The target is DNA primase from Methylophilaceae.

Target sequence: MSNLNTLLSRLDKVQRIGNNRYKACCPAHGDRSPSLAIKDDGGRLLLHCFSGCQTIDVLGAIGLDFSDIMPEMAEGNFKKDRKPFYAMDILSIIKFETTLVFIYASDMAKGLILSSPDRDRLLLASSRINHAYEVVKNGI

Starting binder: SNEFKKIILMIFLIAASITGILLLISSGQKKKAKKYYKKFKKAMKKNSIDLLEKLNKEIQKELKS

Co-folded model of the target and the binder:
């Protein structure tokens, strides 16, 4: 089973829009029109959500991880050469979520009590950081 | 490489542990937060992924209770 067929089978309203190009509803946000672009670039699947969802969240919503969008390669250097794409996605999660955690930590150090929505956002950051850890531990 | 993966895992575990400790403070569990912060400092001094992973699991369990 190809990575493309696996990905497309888990998405709604899949439409082919060109050679190796597809669109579908993004599973990470509640959108009934296709807002997720998919390109099959030589066995590597490139995902872009026009609403700005992170690739790790899109994959997590359908039970996949970054290894499911990497090309299957002969053993050797090709697997190593594919790391930069997934590393940038992981680094983006680190940058965004740790910046948010720092802001809340700074607020709390000033004596501010986090509101319920702020505490919920911090809990979400915890969930995203832990999910990204499991992705790295298990697969990249 | 294996060393790159270890560095990334360490960064995520540090971030997760700090976030969990902040959540404990936010919920009024300051004594528990202080206990886990002491464990965090010990794990950082030893530069140990295993200790940080164990700590993070303990914190996550506490947050669920």
């Amino acid at each position: 089973m190809s990575n493309l067929n696996t990905l497309l089978s888990r998405l709604d309203k899949v439409q082919r829009i060109g050679n190796n190009r597809y669109k579908a509803c993004c599973p990470a946000h509640g959108d009934r029109s296709p807002s997720l672009a998919i390109k099959d670039d030589g066995g590597r699947l490139l995902l872009h959500c026009f609403s700005g969802c992170q690739t790790i969240d899109v994959l997590g919503a359908i039970g996949l991880d970054f290894s499911d969008i990497m090309p299957e390669m002969a053993e050797g250097n090709f697997k190593k050469d594919r790391k930069p794409f997934y590393a940038m996605d992981i680094l983006s999660i680190i940058k965004f979520e740790t910046t948010l955690v720092f802001i809340y930590a700074s607020d709390m150090a000033k004596g501010l009590i986090l509101s319920s929505p702020d505490r919920d956002r911090l809990l979400l950051a915890s969930s995203r950081i832990n999910h990204a850890y499991e992705v790295v531990k298990n697969g990249i | 490489s294996n060393e790159f993966k270890k560095i990334i895992l360490m960064i995520f575990l540090i971030a997760a542990s700090i976030t969990g400790i902040l959540l404990l403070i936010s919920s009024g569990q300051k004594k528990k937060a202080k206990k886990y912060y002491k464990k965090f400092k010990k794990a950082m001094k030893k530069n140990s992924i295993d200790l940080l992973e164990k700590l993070n699991k303990e914190i996550q369990k506490e947050l669920k209770s």

Every structure and binding effect described here is predicted by computation, and none is measured in a laboratory.

## Variant 1: E53->W

Binder E53, on helix 3, packs against and hydrogen-bonds to target Y133, and forms a salt bridge with target K137. How does tryptophan fare here?

Result: The predicted effect is negative, so the starting design remains the running best. W53 still lies against Y133, but both polar links are gone, which probably explains the loss.

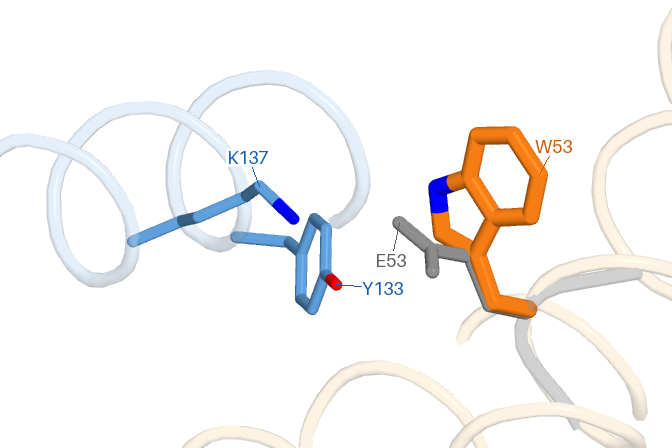
E53->W, with the old side chain gray, the new one orange, and target Y133 and K137 blue. In every panel, a dashed line is a polar contact in that particular model; the discussion ignores those that don't recur across predictions.

## Variant 2: L13->D + L23->V

On binder helix 1, L13 touches target Y133, and L23 touches target L122 and L123. What happens with aspartate and valine, respectively?

Result: The pair is computed to be strongly unfavorable. No reliable binding pose emerges. Burying a charge or shortening a hydrophobic side chain could each be responsible.

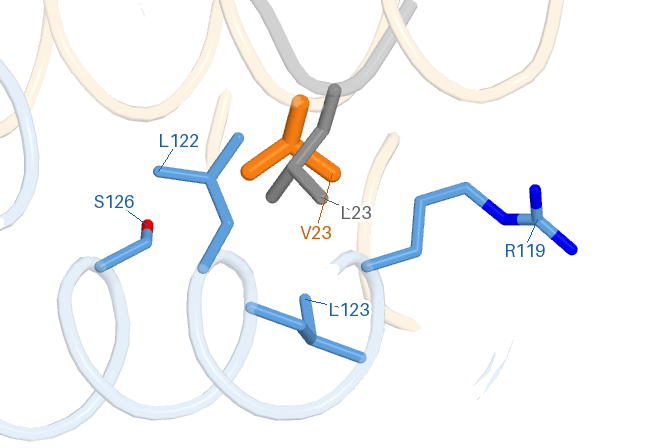
L23->V beside target R119, L122, L123 and S126.

## Variant 3: F12->I

Binder F12, on helix 1, sits among target I90, I94, I129, A132 and Y133. Does this hydrophobic patch prefer a ring or a smaller, branched side chain?

Result: Isoleucine is far superior by the score, and this variant becomes the running best. I12 gives up target I90, keeps the other partners and adds V136, suggesting a better fit in shape. Elsewhere, binder Q60 gains packing against target N130, while binder S26 loses its packing against target R119.

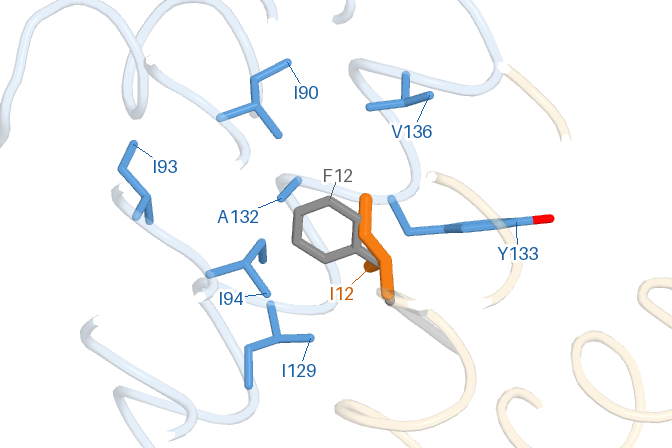
F12->I among target I90, I94, I129, A132, Y133 and V136.

## Variant 4: A16->S + L23->D

On binder helix 1, A16 grazes target I129 and N130, while L23 now rests against target R119, L122 and L123. How do polar replacements do?

Result: The predicted effect is strongly negative. The binder cannot be placed with confidence. Aspartate plausibly suits the target's leucines poorly, despite the nearby arginine, though the serine may also contribute.

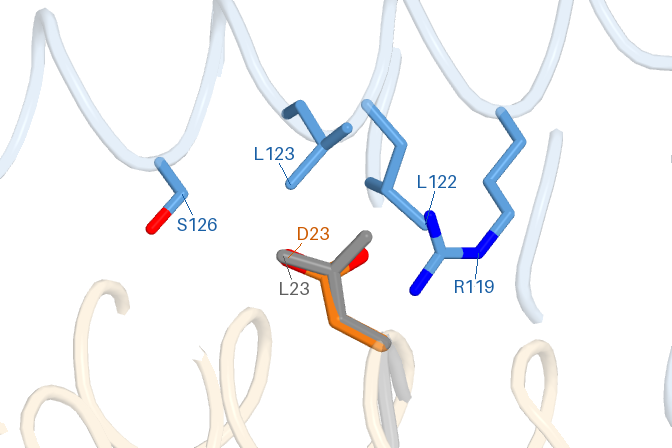
L23->D, laid onto the earlier design's pose, near target R119, L122, L123 and S126.

## Variant 5: K5->D + I18->D

Binder K5 lies along target V136, K137 and I140, hydrogen-bonding to the backbone of K137 and I140. Binder I18, also on helix 1, has no lasting target contact. What if both become aspartate?

Result: This variant is far inferior by the score. D5 trades the lysine's contacts for a salt bridge with target K83, and D18 remains without a partner. The trade may be poor, or the aspartates may destabilize the helix.

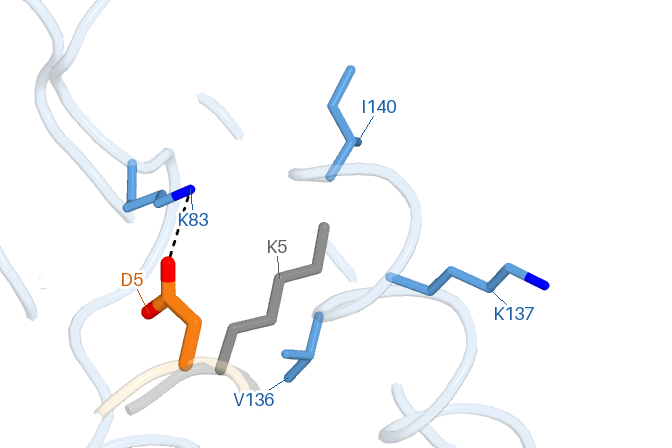
K5->D with target K83, V136, K137 and I140.

## Variant 6: I12->Y + E53->D

Binder I12 touches target I94, I129, A132, Y133 and V136, and binder E53 engages target Y133 and K137. What comes of enlarging the first and shortening the second?

Result: The combination is computed to be highly unfavorable. Y12 reaches target I90 and hydrogen-bonds to its backbone, but loses V136. D53 keeps the glutamate's links but sits near the like charge of target E134. Ring bulk, repulsion or both could be the cause.

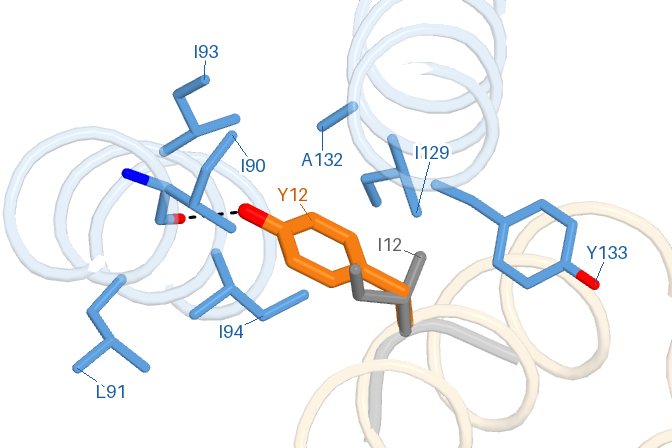
I12->Y among target I90, I94, I129, A132 and Y133.

## Variant 7: I14->A + L51->E

Neither I14 on binder helix 1 nor L51 on helix 3 consistently touches the target. Does replacing them matter?

Result: The predicted effect is about neutral, and the edits are not kept. Neither new residue engages the target. Contacts shift elsewhere, with binder I12 exchanging target A132 for L91, for example, but the gains and losses apparently balance.

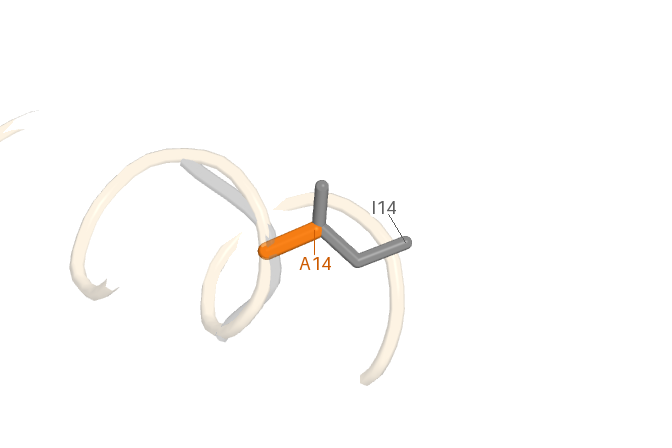
I14->A, with no target residue close enough to draw.

## Variant 8: I49->L

Binder I49, on helix 3, has no regular partner on the target. What does moving its side-chain branch do?

Result: By the score, the variant is roughly level with the running best, which stands. L49 also stays off the interface, the likely reason so little changes.

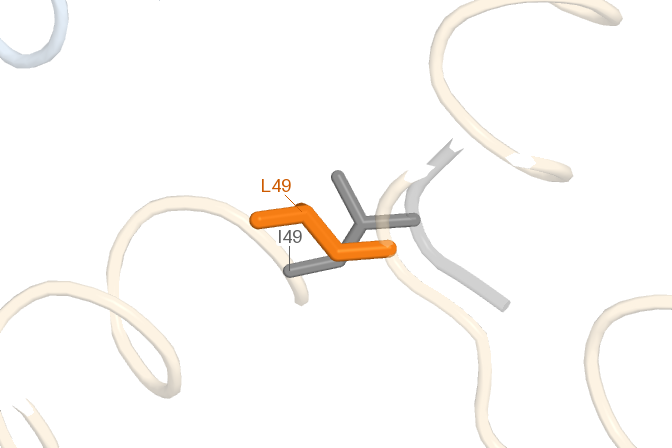
I49->L, with no target residue within drawing range.

## Variant 9: I12->F + Q60->L

Binder I12 occupies the patch around target I94 and V136. Binder Q60, on helix 3, hydrogen-bonds to target S126 and leans on N130. How do phenylalanine and leucine compare?

Result: They are much inferior by the score. F12 regains target I90 but drops V136, and L60 keeps N130 without the bond to S126. Variant 3 suggests that the ring is costly, and the missing hydrogen bond may add to that.

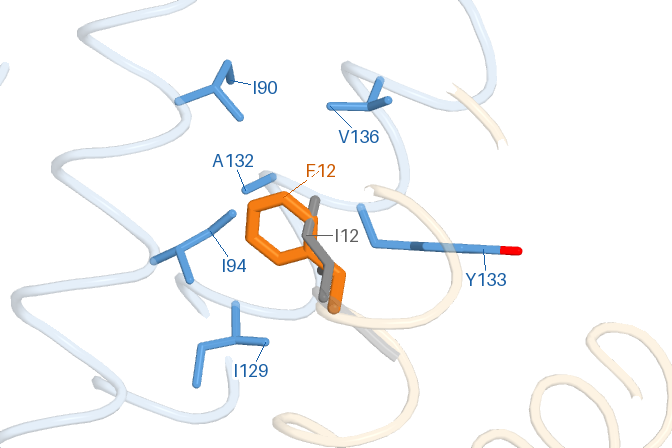
I12->F among target I90, I94, I129, A132, Y133 and V136.

## Variant 10: I12->Y + A15->N

Binder I12 and A15, a helical turn apart, both touch target I129. What follows when both become larger and more polar?

Result: A large negative effect is predicted. There is no trustworthy pose to inspect, so crowding of the hydrophobic patch is only a possible explanation.

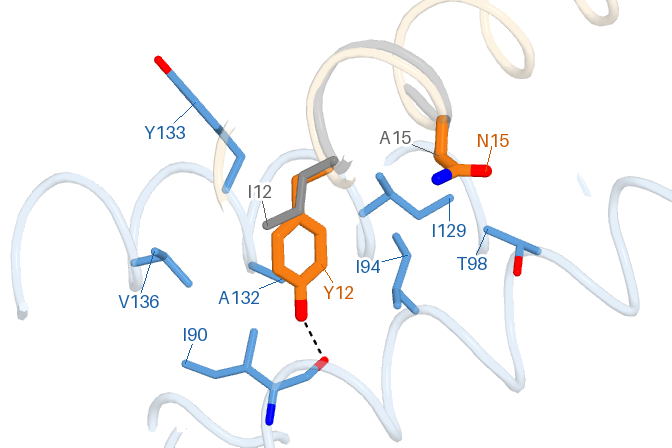
I12->Y + A15->N near target I94, T98, I129 and Y133.

## Variant 11: L9->E + N56->Q

Binder L9, on helix 1, covers target Y133, V136 and K137, while N56, on helix 3, hydrogen-bonds to target N130. How do an acid near that lysine and a longer amide fare?

Result: These edits are computed to be very unfavorable. Q56 preserves the hydrogen bond, but E9 retains only Y133 and forms no salt bridge. Lost hydrophobic packing seems the likelier cause, though neither edit is tested alone.

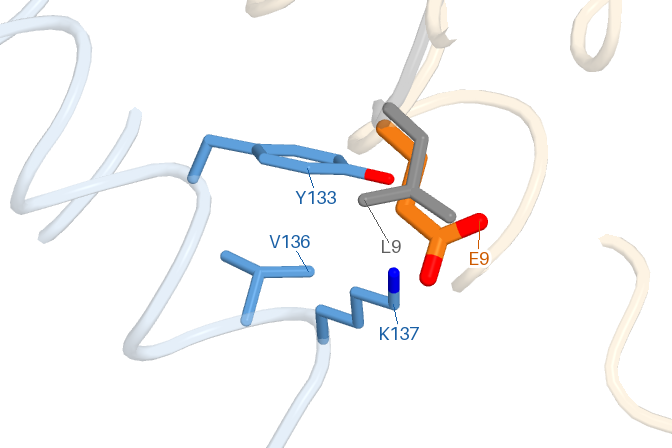
L9->E beside target Y133, V136 and K137.

## Variant 12: L23->F

Binder L23 meets target R119, L122 and L123. What difference does an aromatic ring make?

Result: Essentially no change is predicted, and leucine stays. F23 keeps the same partners. Elsewhere, binder L63 picks up target L123, and binder S26 swaps its hydrogen bond with target R119 for packing. The site appears to have room for a larger hydrophobic group.

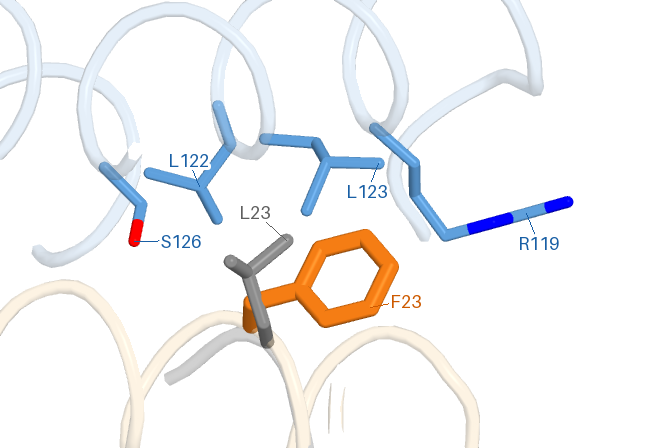
L23->F beside target R119, L122, L123 and S126.

## Variant 13: I8->L + L9->M

On binder helix 1, I8 touches target V136, and L9 touches target Y133, V136 and K137. What if both change shape but stay hydrophobic?

Result: The predicted effect is positive, and both edits join the running best. L8 holds V136 and also reaches target L91, while M9 keeps Y133 and K137 but releases V136. Broader hydrophobic coverage may explain the gain, which belongs to the pair.

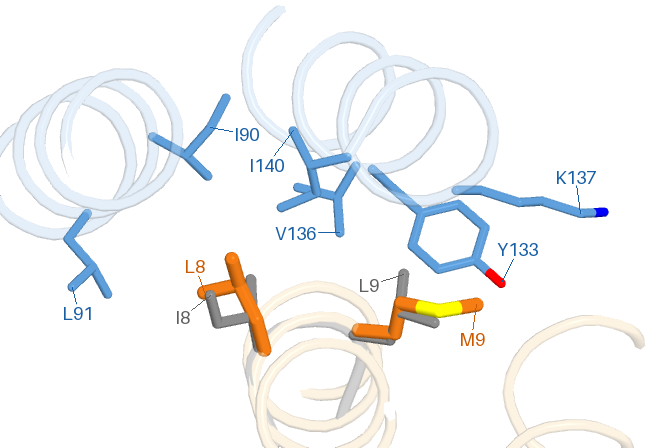
I8->L + L9->M with target L91, Y133, V136 and K137.

## Variant 14: L8->E + A16->I

Binder L8 spans target L91 and V136, whereas binder A16 only brushes target I129 and N130. What happens with charge at the first and bulk at the second?

Result: By the score, the variant is far inferior. E8 loses L91. I16 presses against target I129, N130 and Y133, yet binder L22 and Q60 lose packing on target L122 and N130, respectively. The charge may suit its nonpolar surroundings poorly, or I16 may wedge the surfaces apart.

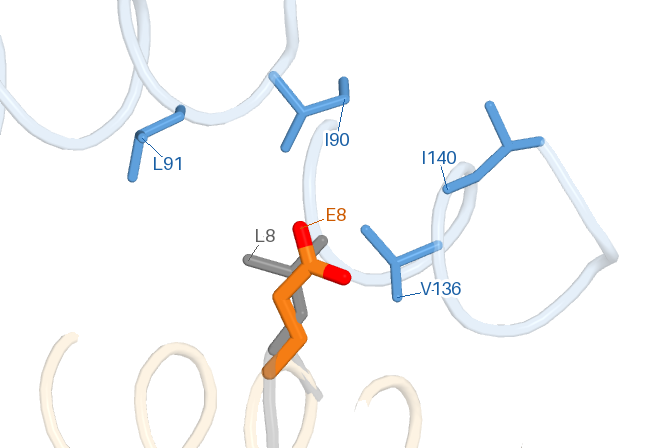
L8->E near target I90, L91, V136 and I140.

## Variant 15: L55->I

Binder L55, on helix 3, makes no persistent target contact. Does its isomer behave differently?

Result: The edit is computed to be about neutral and is not carried forward. I55 likewise finds no partner, so the interface is presumably undisturbed.

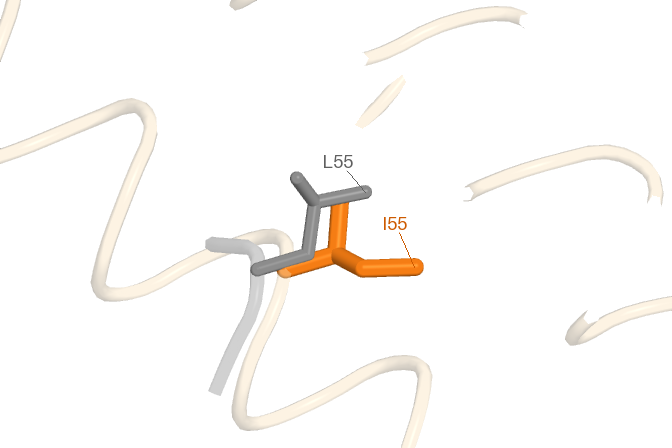
L55->I, with no target residue near enough to show.

## Variant 16: L13->R

Binder L13 rests on target Y133. How does a long, positively charged side chain do there?

Result: The predicted effect is sharply negative. R13 keeps Y133 and adds a hydrogen bond to target N130, so the contacts do not explain the loss. Partial burial of the charge is one possibility.

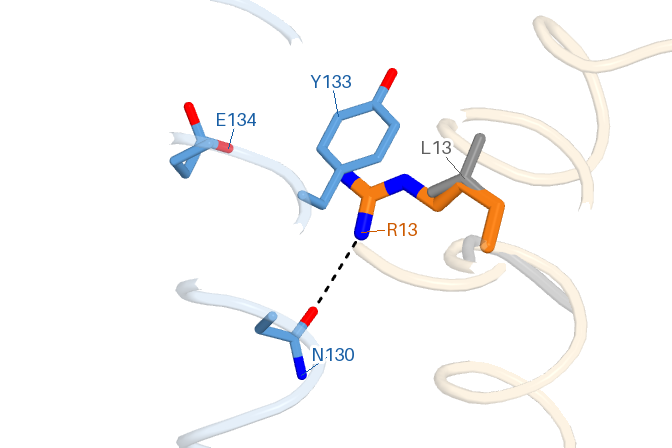
L13->R beside target N130, Y133 and E134.

## Variant 17: E53->K

Binder E53 still hydrogen-bonds to target Y133 and pairs with target K137. What does reversing its charge do?

Result: The reversal is computed to be unfavorable. K53 lies against Y133 without the hydrogen bond or salt bridge. As with tryptophan, their loss probably accounts for the decline, even though binder K57 no longer sits near the like charge of K137.

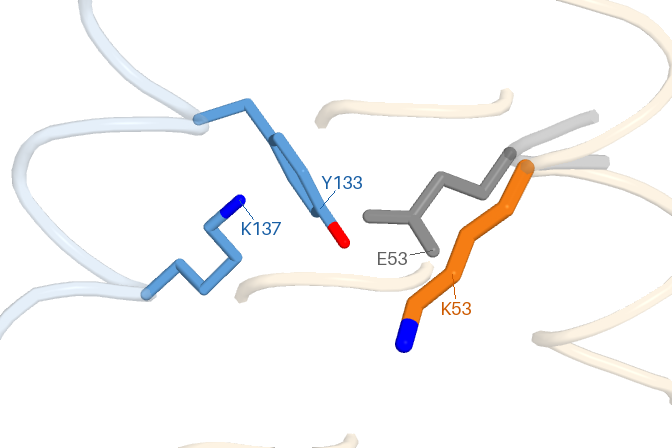
E53->K beside target Y133 and K137.

## What the predictions favor

The overall best design is variant 13, which carries I8->L + L9->M + F12->I and is far superior to the start by the score.

Final binder: SNEFKKILMMIILIAASITGILLLISSGQKKKAKKYYKKFKKAMKKNSIDLLEKLNKEIQKELKS

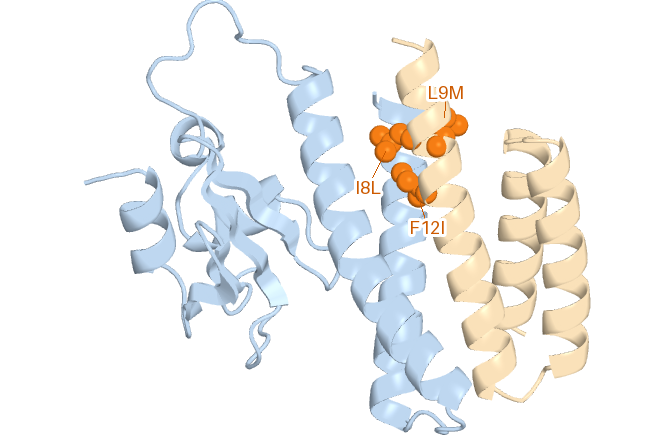
The whole final complex, with the target pale blue, the binder pale orange, and side chains that differ from the start as orange spheres.

The predictions favor a hydrophobic face on binder helix 1, laid along the target's helices. The clearest preference is at position 12, where isoleucine does much better than phenylalanine against target I94, I129, Y133 and V136. Leucine at 8 and methionine at 9 help as a pair, position 13 prefers leucine to arginine, and position 23 accepts leucine or phenylalanine.

Polar contacts border this face. Glutamate at binder position 53, linked to target Y133 and K137, is favored over tryptophan or lysine. The best design also keeps hydrogen bonds from binder K5, N56 and Q60 and small alanines at 15 and 16, though none of these is tested alone.

The predictions argue against rings at position 12 and new charges on the hydrophobic face: every variant with a charge at 8, 9, 13 or 23 fares much worse, although only L13->R isolates the effect. The edits tried off the interface at 14, 49, 51 and 55 leave predicted binding about the same.